The binder covers a surface where a strand runs through a loop into a helix, mixing hydrophobic and charged side chains. The target is a molybdopterin synthase sulfur carrier subunit from unclassified Spirochaetota, and the binder is an antibody Fv, numbered sequentially along each chain.

Target sequence: MKITIKTFASLRDAAGFDEKEIIVPEGITIDEVVRRLSVSFEGLAARKGSLLYAVNEEYARPDTVLAEGDILAMFPPVSGG

Starting design: VH: EVQLVESGGSVVQPGRALRLSCAASGISLSNYFLYWVRQAPGKGLEWLGYIFSEGGNIYYADSVKGRFTISRDNSKNTLYLQMNSLRIEDTAVYYCAKEFVSETSSFFAMDVWGQGTTVTVSS VL: QSVLTQPRSVSGSPGQSVTISCTGTSSDVGRFSFVSWYQQHPGKAPKFMIYDDSNRASGVPDRFSGSKSGNTASLIISGLQAEDEADYYCSSVGSSNTIVFGGGTQLTVL

Computed backbone of the complex, before any changes:
């Protein structure tokens, strides 16, 4: 299935992309997509444990299952301070 | 160099169980989907299943569903196939394989294969 | 159940071109997408040749090419060489996240 990944804020620079379409197996979760992207994009690998996610503009947990045409937004954490 | 090596194949009687292992060297498997494929003597390739990099999601071929269990231990860089209730038709060479990853590729390609381990089920 | 149809065997002479076909056979296999090709010499593990219908894997000679049109994929081997004699398998995504192989094609170089 085809999904769209969007990165926001400082994550754009770390990941090296703003928006990217990828082709993934049906039933894939957010955390599996992130693990795959971490192989290709080193800046993302360094941050993957701290990211926040939204699917189609709704906040989502890493174990959320994605569907055809979903837009996965990825954000750096809110400042911890 | 990246290598996958299967082990655990042997000659067993019908109804018995075997556990196969697939150990990787030259690469960490933790970020890759992993596959089991078998090939009966003189026959073609048969996909058996795959397991996601986290090890939570596993998909099986109908021919083995309920009898075979795929698992992985990322800390040991190893994939496993637990085969229960073995039948004569499970006689085959069993291969493990790693997903191919590139910016432009899909999840459905298997780029590195082991050399296989032979399971013979006979009375 | 997804089933991919390949000819049982094909043959060609050194220097010629051969085409190995791979056809999806029903609407239940209707995904017929992300076609990959693998080469297998006797007694050896399969070797990764083509992915995503037409992309060559690293180290695969230019004389191997892949294409897909409709429900049929093709592996084209030009400039046929003796070492190309092997079995060739296509694979595709089936239904419900399954992977399906073709039955395999034995290529003989005469």
């Amino acid at each position: 299935m085809k999904i769209t990944i969007k990165t926001f804020a400082s994550l754009r620079d770390a990941a090296g992309f703003d928006e990217k379409e990828i082709i993934v197996p049906e039933g894939i979760t957010i955390d599996e997509v992130v693990r795959r992207l971490s192989v290709s994009f080193e800046g993302l690998a360094a941050r993957k444990g701290s990211l926040l996610y939204a699917v189609n503009e709704e906040y989502a947990r890493p174990d959320t299952v994605l569907a055809e045409g979903d837009i996965l937004a990825m954000f750096p954490p809110v400042s911890g301070g | 160099e990246v290598q996958l090596v299967e082990s655990g194949g042997s000659v067993v009687q019908p109804g018995r169980a075997l556990r196969l292992s697939c150990a990787a060297s030259g690469i960490s498997l933790s970020n890759y989907f992993l596959y089991w494929v078998r090939q009966a003597p003189g026959k073609g390739l048969e996909w058996l299943g795959y397991i996601f990099s986290e090890g939570g999601n596993i998909y099986y071929a109908d021919s083995v569903k309920g009898r075979f269990t795929i698992s992985r231990d990322n800390s040991k860089n190893t994939l496993y196939l637990q085969m229960n209730s073995l039948r004569i038709e499970d006689t085959a060479v069993y291969y493990c394989a790693k997903e191919f990853v590139s910016e432009t590729s899909s999840f459905f390609a298997m780029d590195v294969w082991g050399q296989g381990t032979t399971v013979t089920v006979s009375s | 159940q997804s089933v991919l149809t390949q000819p049982r065997s094909v043959s060609g002479s050194p220097g010629q071109s051969v085409t190995i076909s791979c056809t999806g056979t029903s609407s239940d296999v209707g995904r017929f997408s992300f076609v990959s090709w693998y080469q297998q010499h006797p007694g050896k593990a399969p070797k990764f040749m083509i992915y995503d219908d037409s992309n060559r894997a690293s180290g695969v000679p230019d004389r191997f090419s892949g294409s897909k049109s409709g429900n049929t994929a093709s592996l084209i081997i030009s400039g046929l060489q003796a070492e190309d004699e092997a079995d060739y398998y296509c694979s595709s995504v089936g239904s419900s996240n399954t992977i399906v192989f073709g039955g395999g094609t034995q290529l003989t170089v005469l």

All structures and effects on binding described here are inferred by computation, not measured. Each design is built on and compared with the incumbent, the best design so far.

For predicted binding, is VH E54L an upgrade or a downgrade? An upgrade. In CDR-H2, Glu54 has no lasting contact, whereas Leu54 rests against the target's Asp31, Glu32 and Arg35 and hydrogen-bonds through its backbone to Glu32. Removing a negative charge beside acidic residues probably lets the loop settle onto the helix. The substitution is carried forward.

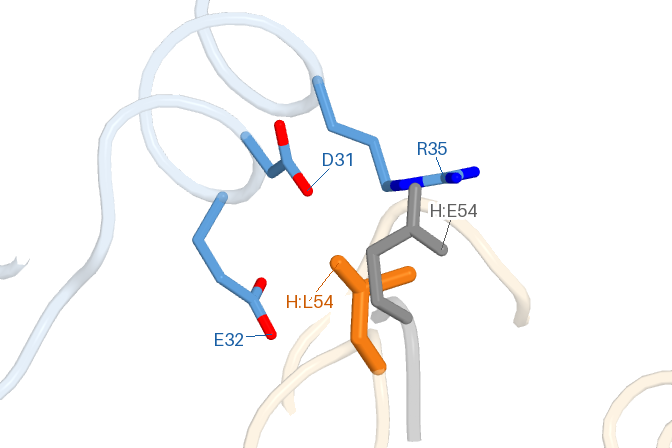
VH E54L beside Asp31, Glu32 and Arg35, with the old side chain gray, the new one orange and target residues blue. Only one of the repeated predictions is pictured each time, with dashes for its possible hydrogen bonds; some don't hold up in repeat predictions, and the text doesn't count them.

Does combining VH F33I, F52W and N57V improve modelled binding? No, it is a large regression. In the incumbent, VH Phe33 lies against target Pro25 and Arg36, VH Phe52 against Pro25, Ile28 and Glu32, and VH Asn57 grazes Gly27. The variant cannot be placed reliably on the target, and no single substitution can be blamed.

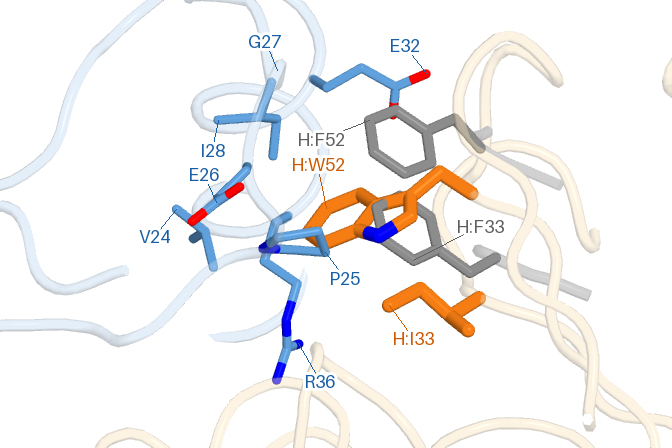
VH F52W and F33I near target Pro25, Ile28, Glu32 and Arg36.

Is VH F33M likely to improve, impair or maintain binding? It likely impairs it. This CDR-H1 position trades packing against target Pro25 and Arg36 for glancing contact with Glu32 and Arg35, and VH Leu54 stops packing against Glu32. A flexible methionine seems a poor substitute for the flat ring.

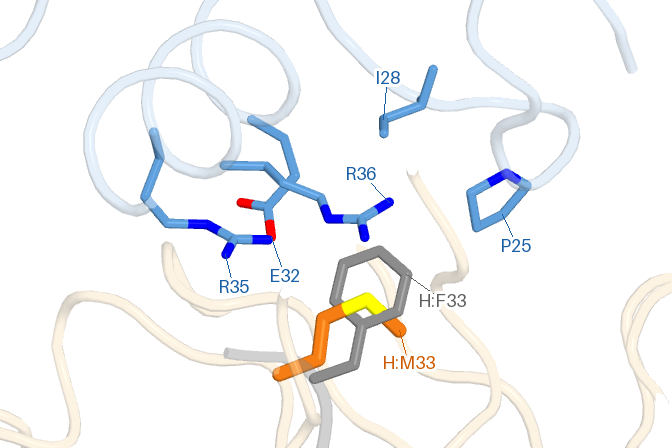
VH F33M near target Pro25, Glu32, Arg35 and Arg36.

Is VH Y59R a computed upgrade or downgrade? A downgrade. Both tyrosine and arginine at this CDR-H2 position hydrogen-bond to the backbone of target Glu26, so the contacts do not explain the loss.

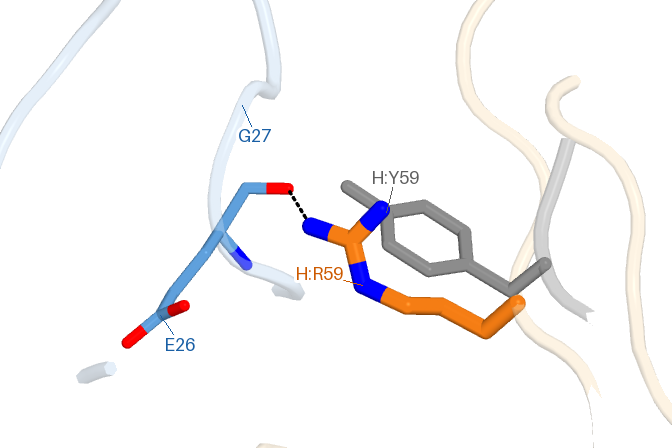
VH Y59R beside target Glu26 and Gly27.

Does VH N31D represent an improvement in predicted binding? No, it is about the same. In CDR-H1, Asn31 hydrogen-bonds to target Arg35 and touches both Arg35 and Val39, while Asp31 keeps only the packing against Arg35. Attraction between the opposite charges may offset what is lost. The incumbent stays.

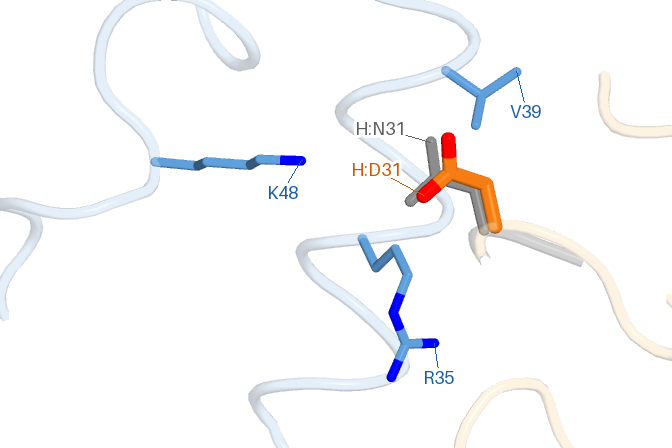
VH N31D near target Arg35, Val39 and Lys48.

Would you expect VH L54W to improve, impair or maintain binding? It is expected to impair it. Tryptophan keeps leucine's contacts with target Asp31, Glu32 and Arg35 and even adds a hydrogen bond to Glu32. The contacts leave the decline unexplained, though the larger ring may be harder to accommodate.

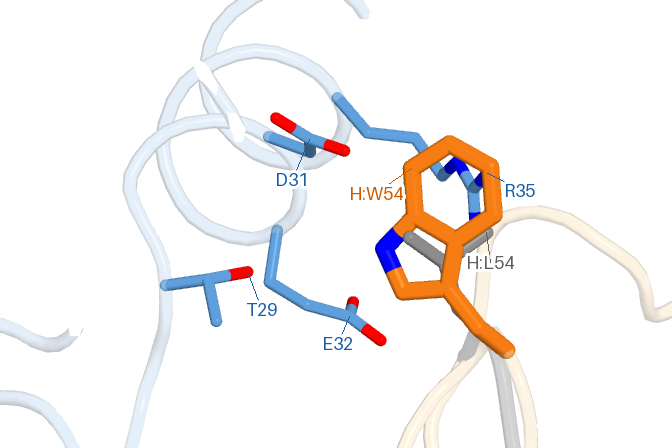
VH L54W near target Thr29, Asp31, Glu32 and Arg35.

For modelled binding, is VH S53E an upgrade or a downgrade? A steep downgrade. Ser53 in CDR-H2 hydrogen-bonds to target Glu32 through both backbone and side chain, and with glutamate no dependable binding arrangement emerges. A longer, acidic side chain probably crowds this spot and may also repel Glu32.

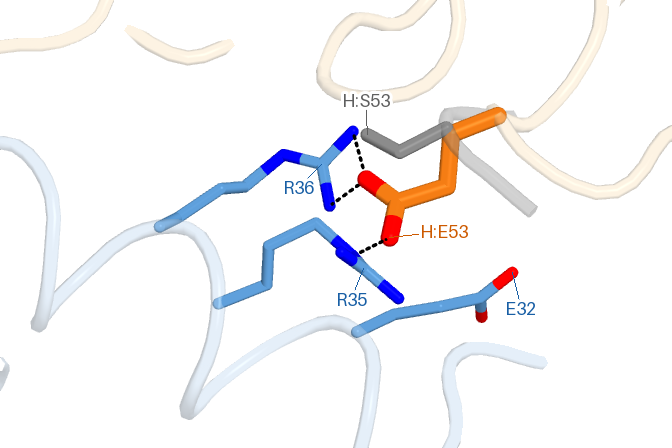
VH S53E near target Glu32, Arg35 and Arg36.

Does VH F107L improve computed binding? No, it is neither clearly better nor worse. Leucine at this CDR-H3 position lies against target Val24 and Pro25 as phenylalanine does, suggesting that a sizeable hydrophobic side chain suffices. The incumbent keeps Phe107.

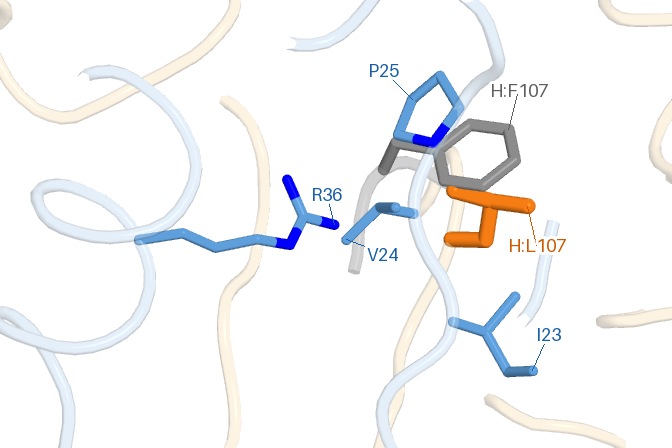
VH F107L near target Ile23, Val24, Pro25 and Arg36.

Are VH N57R, VH E103R and VL S33P together likely to improve, impair or maintain binding? They likely improve it. In CDR-H3, Glu103 forms a salt bridge with target Lys20 and touches Phe41. Arg103 gives up the bridge but lies along target Ser40 and Phe41, hydrogen-bonding to Ser40. Arginine may suit the exposed backbone carbonyls at this helix end. VH position 57 still only grazes target Gly27, and VL position 33 has no lasting contact either way.

Elsewhere, VH Asn31 gains a backbone hydrogen bond to target Arg35 and VH Ser53 now bonds to and touches it, while VH Leu54 loses Arg35 and VH Tyr32 loses Val39. None of the substitutions is tested alone, so the credit belongs to the set, and all are carried forward.

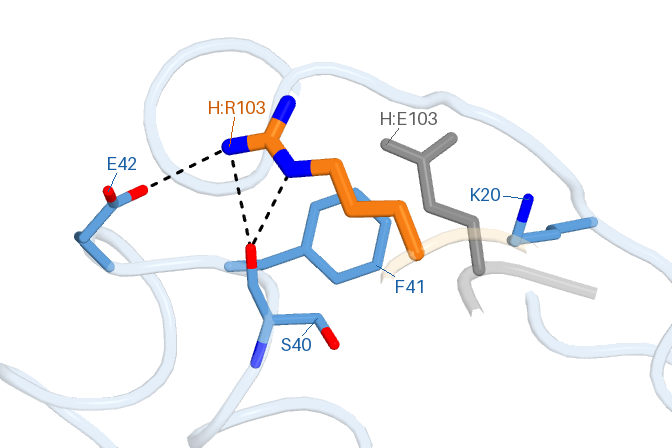
VH E103R near target Lys20, Ser40, Phe41 and Glu42.

On this new incumbent, is VH N31D a predicted upgrade or downgrade? Neither, it is a sideways move. Asp31 of VH forms salt bridges with target Arg35 and Lys48, replacing asparagine's backbone hydrogen bond to Arg35 and its packing against Arg35 and Val39. VH Tyr32 regains Val39. Gains and losses appear to cancel, and the substitution is not kept.

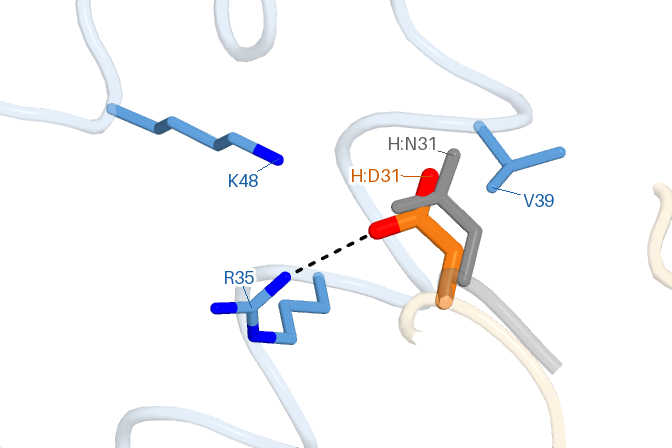
VH N31D beside target Arg35, Val39 and Lys48.

Does VH F33A represent an improvement in modelled binding? No, a severe regression. Phenylalanine rests on target Pro25 and Arg35, whereas alanine makes no lasting contact. Neighbouring contacts shift too: VH Phe52 loses target Gly27 and VH Ser53 loses its hydrogen bond to Arg35, although VH Tyr32 and Leu54 gain packing. Together with the methionine result, this suggests that the ring's size and shape matter.

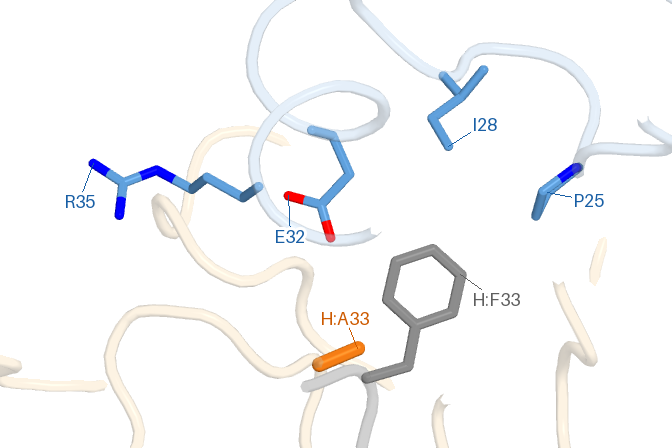
VH F33A near target Pro25, Ile28, Glu32 and Arg35.

Is VH F52G expected to improve, impair or maintain binding? It likely impairs it greatly. In CDR-H2, Phe52 covers target Pro25, Gly27, Ile28 and Glu32, while glycine merely brushes Glu32. VH Ser53 also loses its hydrogen bonds to Glu32, and new bonds from VH Ser30 and Asn31 do not compensate. The ring probably both buries the target loop and positions its neighbour.

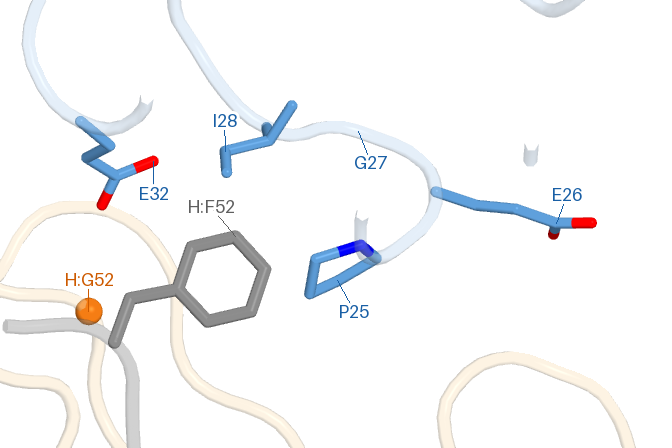
VH F52G near target Pro25, Gly27, Ile28 and Glu32.

For computed binding, is VH S53R an upgrade or a downgrade? A large downgrade. Serine hydrogen-bonds to target Glu32 and Arg35 and nestles against the latter, while the arginine variant finds no convincing placement. Since long side chains of either charge fare badly, size is a likelier cause than charge.

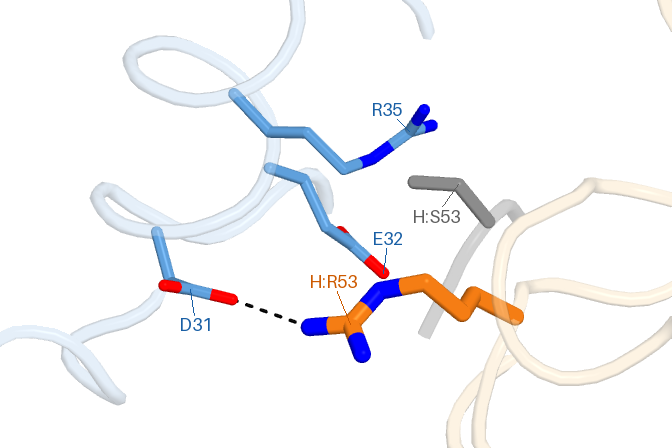
VH S53R near target Asp31, Glu32 and Arg35.

Does VL F34V improve predicted binding? Yes, it is an improvement. Both side chains at this CDR-L1 position touch target Ile23, but new packing appears elsewhere: VH Tyr32 on target Val39, VH Arg57 on Gly27 and VH Phe107 on Ile22. The smaller residue may let VH seat more closely. This design becomes the incumbent.

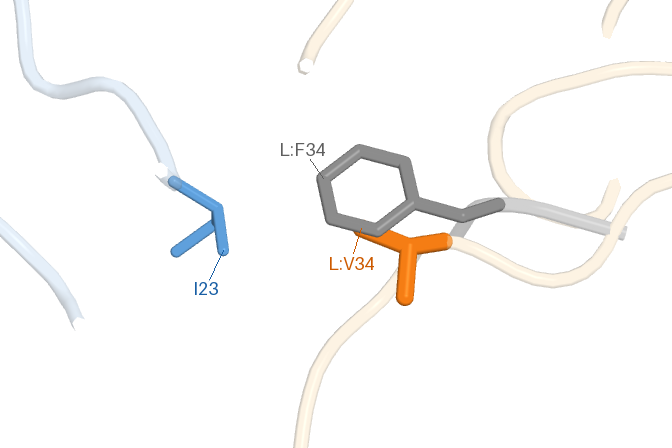
VL F34V beside target Ile23.

Are VH G55Y, VH F107G and VL F32L together likely to improve, impair or maintain binding? They likely impair it severely. VH Phe107 touches target Ile22, Val24, Pro25, Ile28 and Arg36 and pairs backbone to backbone with Ile23, whereas glycine only skims Arg36. VH Phe100 and Ser105 also lose their hydrogen bonds to Arg36. In CDR-L1, Leu32 keeps target Ile23 but loses Met1. In CDR-H2, where Gly55 has no lasting contact, tyrosine reaches target Thr29, Asp31 and Glu32 and hydrogen-bonds to Asp31. Losing the CDR-H3 ring is a plausible cause, but its effect is not isolated.

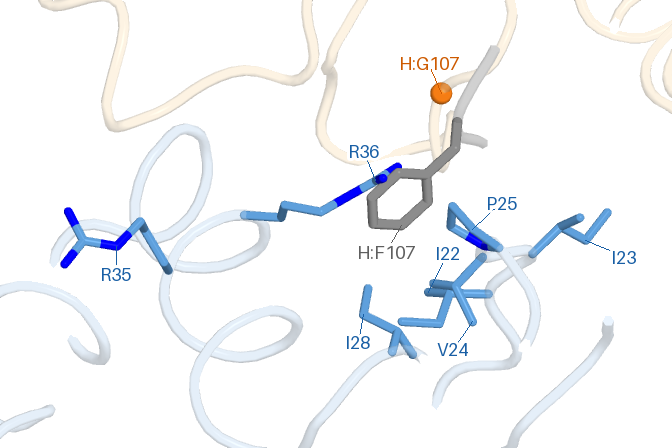
VH F107G near target Ile22, Ile23, Val24, Pro25, Ile28 and Arg36.

The best design overall carries VH E54L, N57R and E103R with VL S33P and F34V. It is predicted to bind far better than the starting design, with moderate confidence in the modelled interface.

Final design: VH: EVQLVESGGSVVQPGRALRLSCAASGISLSNYFLYWVRQAPGKGLEWLGYIFSLGGRIYYADSVKGRFTISRDNSKNTLYLQMNSLRIEDTAVYYCAKEFVSRTSSFFAMDVWGQGTTVTVSS VL: QSVLTQPRSVSGSPGQSVTISCTGTSSDVGRFPVVSWYQQHPGKAPKFMIYDDSNRASGVPDRFSGSKSGNTASLIISGLQAEDEADYYCSSVGSSNTIVFGGGTQLTVL

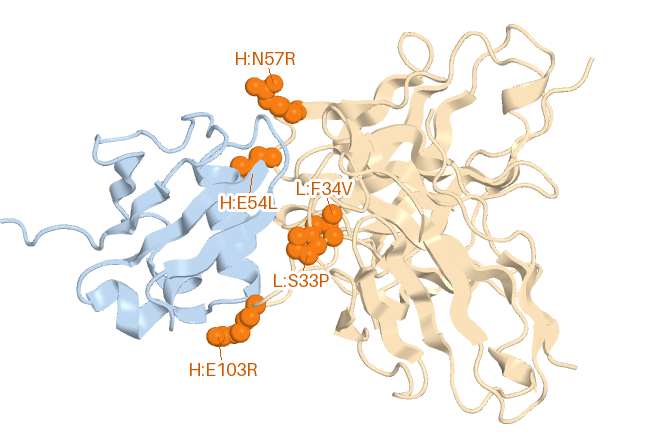
The final complex, with the target pale blue, the binder pale orange and side chains that differ from the start as orange spheres.

Against this target, the predictions favor a hydrophobic cluster around its Pro25, with phenylalanine at VH 33 and 52 and a sizeable hydrophobic residue at VH 107, where leucine does about as well as phenylalanine. Facing target Asp31, Glu32 and Arg35, they favor a small, hydrogen-bonding serine at VH 53 and leucine over glutamate or tryptophan at VH 54. Tyrosine is preferred to arginine at VH 59, and valine to phenylalanine at VL 34, beside target Ile23. In the best model, CDR-H3 holds target Arg36 through a salt bridge from VH Glu99 and nearby hydrogen bonds, while VH Arg103 reaches the helix end, though that arginine is supported only alongside VH Arg57 and VL Pro33.

The predictions argue against stripping the rings from VH 33 or 52 and against long, charged side chains at VH 53. They also caution against trusting added polar contacts alone, since neither the salt bridges at VH 31 nor tryptophan's extra hydrogen bond at VH 54 yields a better design.